# Designing a minibinder against the major virion structural protein

The binder covers a patch of the major virion structural protein made of several strands and the loops around them. This surface mixes aromatic and aliphatic side chains with polar groups, and a 64-residue helical minibinder lies across it.

Target sequence: MAKNSKIYWNYERPTRAVASVDISAGFGLVLDTTLGDSNQSVPKYKLPAAGGRIDGVSVDDVKAGVFFDLVNEKEKFVPIKAAATFGTGVELAVTAAGKFQIATTDQLVVAISQTGATAVDQVVTALLVAPYSKGA

Starting binder sequence: SSEETVKEMLRQLRELIEQNATGEQVMQLIIELIGEFNKQITVKNAFFVFRETQRMYEEHQERQ

The two are predicted to dock like this:
């Protein structure tokens, strides 16, 4: 039997990326479109706006300017770094630091927690989702 | 240590895979182990557990 397309924990192909700033594994990141050098062939990624979109999650801890792997497959489990405490099954948004916490009204939900966090910086398994605004 | 914690997680995952667990059962155990050990591991460790478990699962499926 071939691999089940519903296996939420395998990644087919991470994207090679360059950090615009220092980042840690489990940060949500966005494409950095403010590049001044048109010869840059590898996309750069920066920290997101709080409650905003993400274009993937970092696999690596790297300094600015260093290559790293980024994962951005929706409907896949990804380990993320918690910005606060929260339970299982919770709609998550990013902070400006790239960590994840309970989404509040009008923030983009980018992931759903599959495990909880009892302290900041704990690893949490989350399901990446196609983003949607947290409604009332 | 985080290295010993990762080894124990992989040991349990390997054992489950060798018992012919489904991909969903393996997925559930990964989630439970990361939740249980989240104070002892890093996010980078968790990515390694995900990738190594996939490798073990695929190898087992090829042997079946």

All structures and outcomes here are computed, and none has been tested experimentally. Each candidate is made from the best design so far, called the incumbent, and compared with it.

## 1. M27K and E58K

Together, M27K and E58K are expected to hurt severely. In the incumbent, Met27 on helix 2 lies against the target's Tyr8, Trp9 and Phe77, while Glu58 on helix 3 has no lasting contact. The candidate cannot be placed reliably on the target. A charge among aromatic rings may be costly, but either lysine could be responsible.

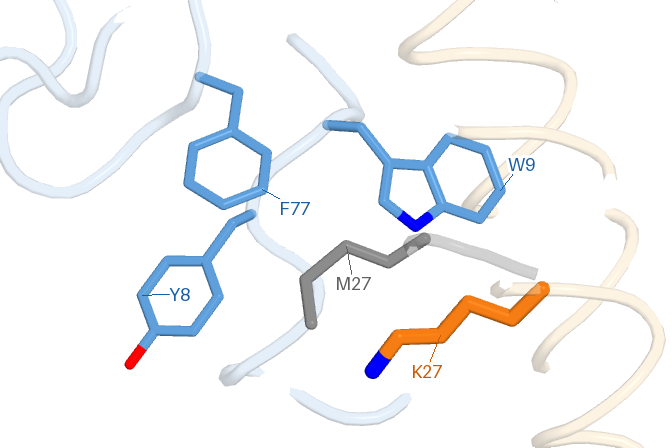
M27K overlaid on the incumbent's pose near target Tyr8, Trp9 and Phe77, with the old side chain gray, the new one orange and target residues blue. The close-ups each come from a single predicted structure, whose polar contacts are dashed; the description keeps to bonds found in a majority of the models.

## 2. V26D

V26D is expected to hurt badly. Val26, on helix 2, rests against the target's Trp9, and with aspartate no dependable binding arrangement emerges. A carboxylate probably gives up water beside the indole ring and gains little in return.

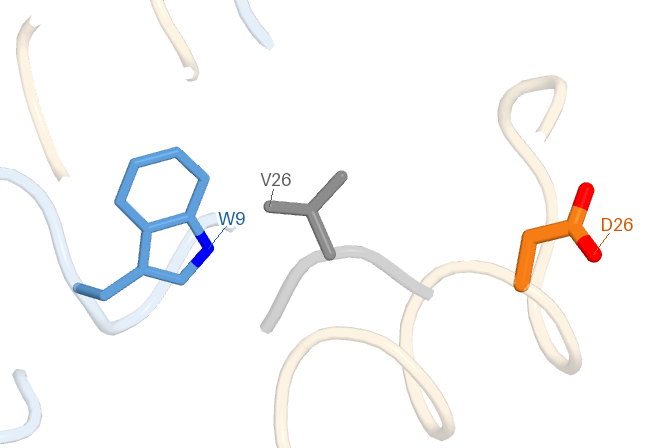
V26D overlaid on the incumbent's pose beside target Trp9.

## 3. A46P

Heavy damage is expected from A46P. The binder's Ala46 meets the target's Pro79, whereas the mutant's position is uncertain. Proline lacks a backbone amide hydrogen and may distort helix 3 where it crosses the target.

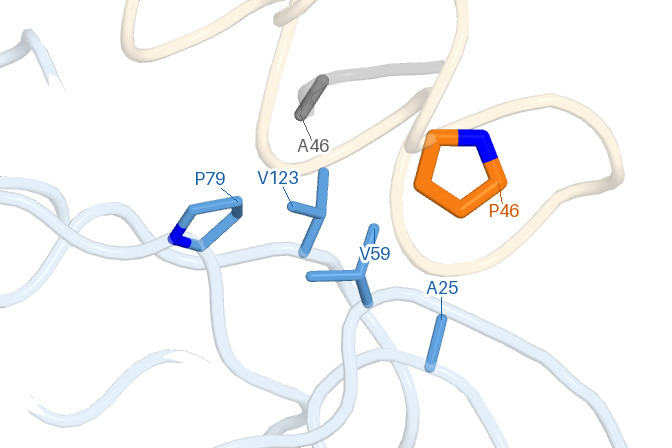
A46P overlaid on the incumbent's pose near target Ala25, Val59, Pro79 and Val123.

## 4. E58K and Q61E

The pair E58K and Q61E is expected to hurt greatly. Neither helix 3 residue touches the target consistently in the incumbent, so contacts do not explain why the candidate has no reliable placement. E58K recurs from candidate 1, which casts suspicion on it without isolating it.

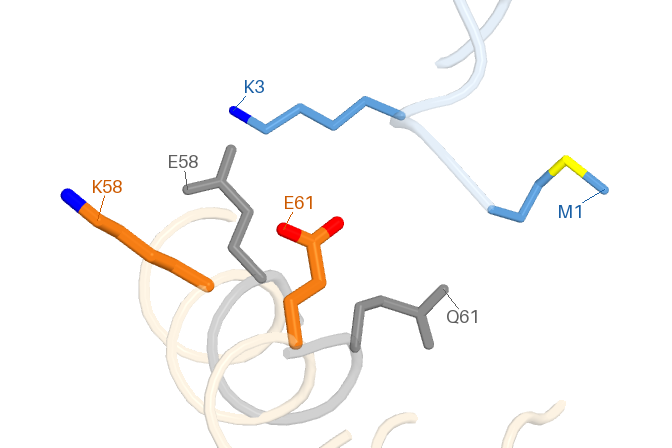
Q61E and E58K overlaid on the incumbent's pose near target Met1 and Lys3.

## 5. K39F and F47E

Combining K39F with F47E is expected to hurt severely. Lys39, on helix 2, only grazes the target's Thr118 and Gln122. Phe47, on helix 3, nestles among the target's Tyr11, Val57, Ser58, Val59, Val78 and Pro79. No convincing complex is predicted. Putting a charge in this largely nonpolar pocket is the likelier cause, though the mutations are not separated.

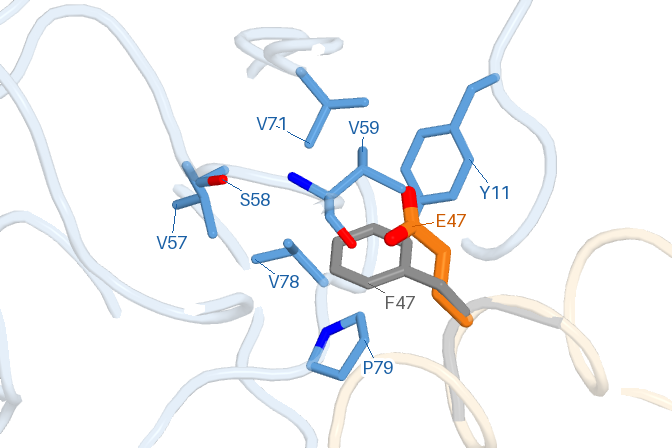
F47E overlaid on the incumbent's pose among target Tyr11, Val57, Ser58, Val59, Val78 and Pro79.

## 6. V26I and F50V

V26I with F50V is expected to make little difference, and the incumbent stays. The binder's residue 26 trades the target's Trp9 for Ile7. On helix 3, Val50 keeps the phenylalanine's contacts with Trp9 and Tyr11 but no longer reaches Phe77 or Pro79. The binder's Thr53 and Gln54 leave Trp9, and Gln54 also leaves Asn10, while its Arg51 gains a salt bridge to the target's Asp69. Gains and losses may roughly cancel.

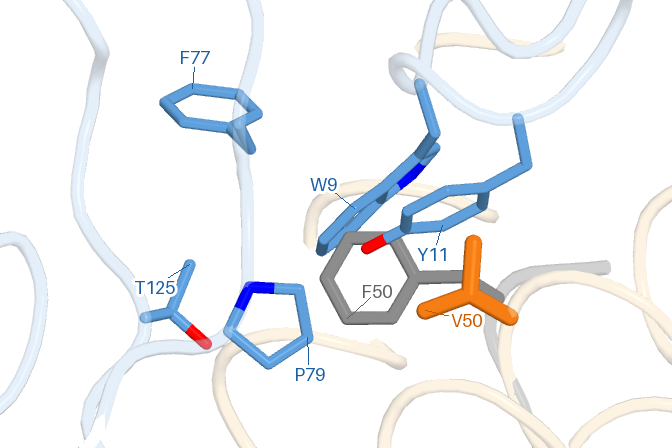
F50V with target Trp9, Tyr11, Phe77 and Pro79.

## 7. I30F and Q54N

A large setback is expected from I30F and Q54N. On helix 2, Phe30 touches the target's Trp9 as isoleucine did. On helix 3, the shorter Asn54 hydrogen-bonds to the target's Ser5 instead of lying against Trp9 and Asn10. The binder's Tyr57 also moves from Trp9 to Ser5, its Val26 loses Trp9, and its Phe50 loses Phe77. Either mutation could be unsettling the cluster around the tryptophan.

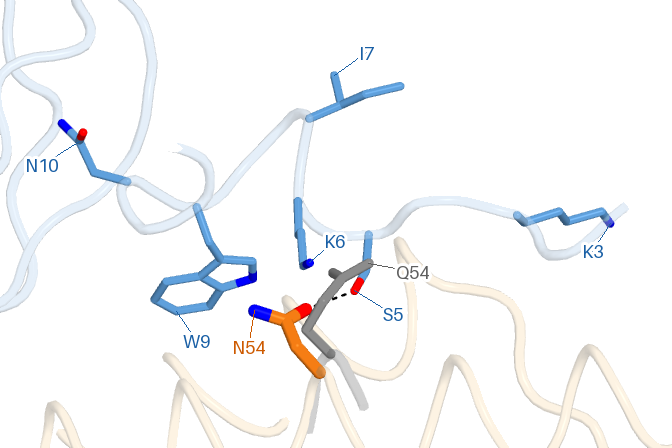
Q54N with target Ser5, Trp9 and Asn10.

## 8. I41G and F47M

I41G and F47M are jointly expected to hurt badly. Ile41, in the loop between helices 2 and 3, touches the target's Val123, and Phe47 fills the pocket by Val59 and Pro79. The candidate's placement is unreliable. Glycine may loosen the loop, and flexible methionine may be a poor substitute for a flat ring.

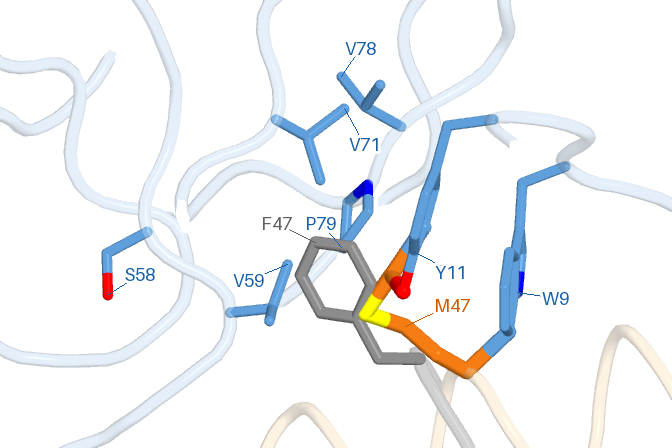
F47M with target Tyr11, Ser58, Val59, Val78 and Pro79.

## 9. I41A and A46D

The combination of I41A and A46D is expected to do serious harm. The original residues touch the target's Val123 and Pro79, respectively, and the mutant yields no trustworthy complex. Trimming one hydrophobic contact and charging the other could both contribute.

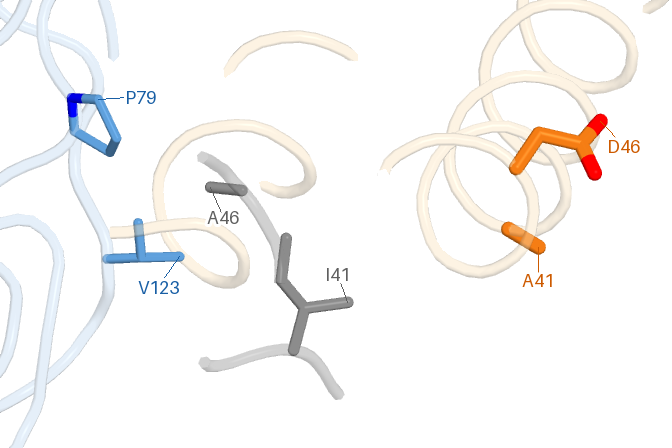
I41A and A46D overlaid on the incumbent's pose near target Pro79 and Val123.

## 10. M27F

M27F is expected to hurt. The binder's new ring keeps the target's Trp9 and Phe77 but loses Tyr8. The binder's Ile31 shifts from Phe77 to Thr125, its Ile41 loses Val123, and its Phe47 loses Val78. A rigid ring seems to fit here less well than a slender chain, displacing contacts some distance away.

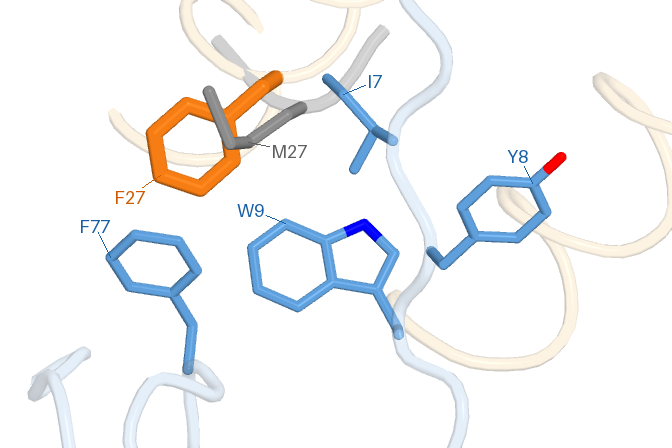
M27F with target Tyr8, Trp9 and Phe77.

## 11. I31T and F50W

Introducing I31T and F50W is also expected to hurt. Ile31, on helix 2, sits against the target's Phe77, whereas threonine only brushes Phe77, Gln114 and Thr115. The binder's Trp50 retains Trp9 and Phe77 but loses Tyr11 and Pro79, and its Tyr57 leaves Trp9. Added polarity at 31, added bulk at 50, or both may spoil the fit.

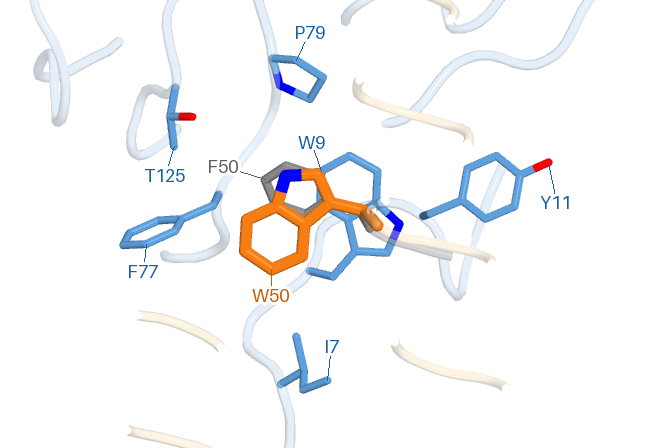
F50W with target Trp9, Tyr11, Phe77 and Pro79.

## 12. K44E and F47Y

K44E with F47Y is expected to hurt greatly. Lys44, on helix 3, lightly touches the target's Ala25, Val59, Asp60 and Asp61, beside the pocket holding the binder's Phe47. The candidate settles into no reliable position. Glutamate may be repelled by the aspartates, and tyrosine brings a hydroxyl to a mostly nonpolar site.

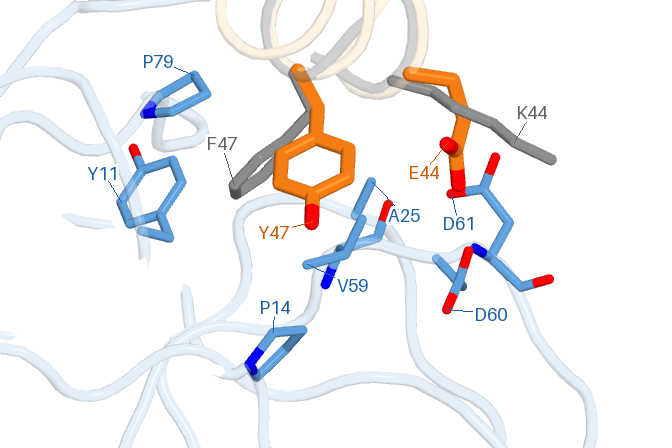
F47Y and K44E overlaid on the incumbent's pose near target Tyr11, Val59, Asp60, Asp61 and Pro79.

## 13. G35D

G35D is expected to help, and this candidate becomes the incumbent. Gly35, on helix 2, scarcely reaches the target's Thr115, while aspartate rests against it. However, the binder's Asn38 loses its hydrogen bond to Gln122, its Ile41 loses Val123, and its Phe47 loses Val78. Contacts alone therefore explain the gain poorly. Replacing glycine may steady the helix while supplying a side chain suited to a polar edge.

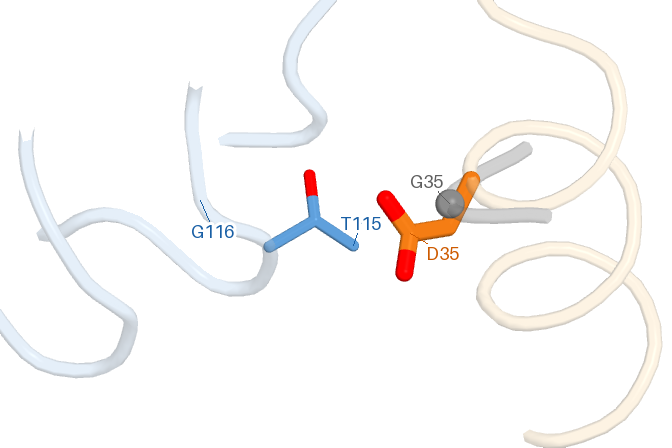
G35D with target Thr115 and Gly116.

## 14. V43A

On the design carrying Asp35, V43A is expected to hurt severely. Val43, on helix 3, fits among the target's Ala25, Gly26, Pro79, Lys81 and Val123. With alanine, no dependable complex is predicted, suggesting that valine's branched side chain is needed to fill this hollow.

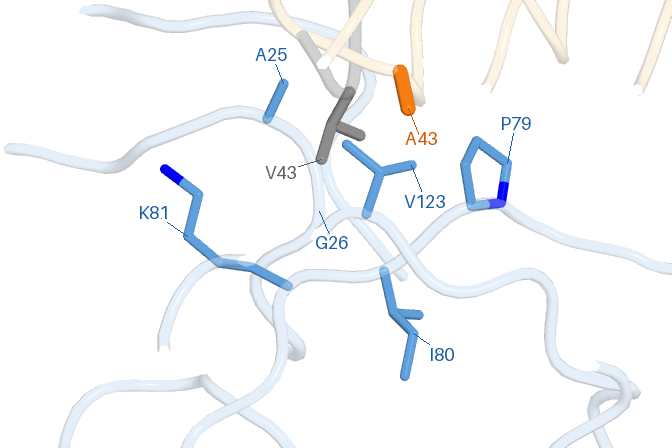
V43A overlaid on the incumbent's pose among target Ala25, Gly26, Pro79, Lys81 and Val123.

## 15. M27Q and I31V

M27Q and I31V together are expected to help, and both join Asp35 in a new incumbent. The binder's Gln27 preserves methionine's contacts with the target's Tyr8, Trp9 and Phe77 and adds a hydrogen bond to the Tyr8 backbone. Its Val31 still touches Phe77. An uncharged, slender side chain that can hydrogen-bond plausibly suits position 27, although neither mutation can be credited alone.

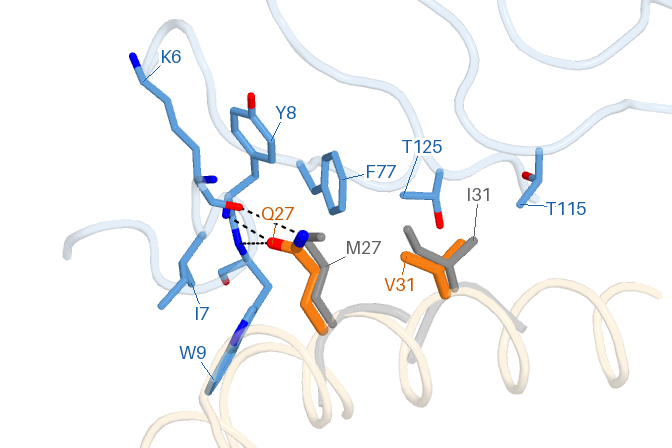
M27Q and I31V with target Tyr8, Trp9 and Phe77.

## 16. F47Y

On its own, F47Y is expected to hurt badly. The incumbent's Phe47 contacts the target's Val57, Ser58, Val59, Val71, Val78 and Pro79. Tyrosine keeps Val59, Val71 and Pro79 and gains Tyr11, but loses the rest, while the binder's Val43 loses Lys81. The hydroxyl apparently keeps the ring from seating fully, which could also account for candidate 12.

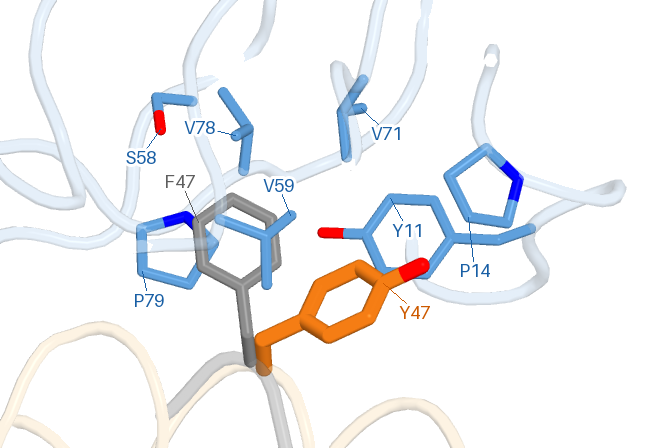
F47Y with target Tyr11, Ser58, Val59, Val71, Val78 and Pro79.

## The resulting design and what the target wants

The best design is candidate 15, which carries M27Q, I31V and G35D. It is predicted to be far better than the start, and its interface is modelled with confidence.

Final binder sequence: SSEETVKEMLRQLRELIEQNATGEQVQQLIVELIDEFNKQITVKNAFFVFRETQRMYEEHQERQ

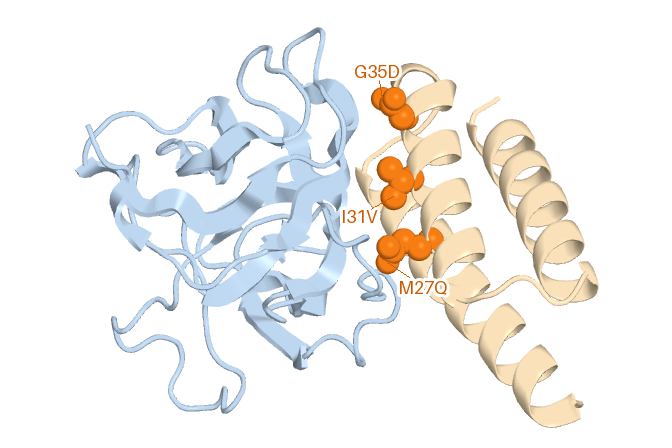
The final complex, with the target pale blue, the binder pale orange and side chains that differ from the start as orange spheres.

The predictions favor a binder that grips two neighboring regions. In one, the binder's Val26, Gln27, Ile30, Phe50, Thr53, Gln54 and Tyr57 surround the target's Trp9, while its Val31 touches Phe77. Positions 26, 30, 31 and 50 appear to suit hydrophobic side chains, with some latitude at 26 and 50. Glutamines at 27 and 54 both pack and hydrogen-bond to the target's backbone, at Tyr8 and Tyr11 respectively.

In the other region, around the target's Pro79, the predictions favor branched valine at binder position 43, small alanine at 46 and phenylalanine at 47. At the margins, they favor the binder's Asp35 against Thr115 and retain its Lys44, which forms a salt bridge with Asp60.

The clearest changes to avoid are aspartate at 26, phenylalanine at 27, alanine at 43, proline at 46 and tyrosine at 47. Paired mutations give less certain warnings against charge at 27, 46 or 47, charge reversal at 44 or 58, added bulk at 30 or 50, and trimming the loop residue at 41.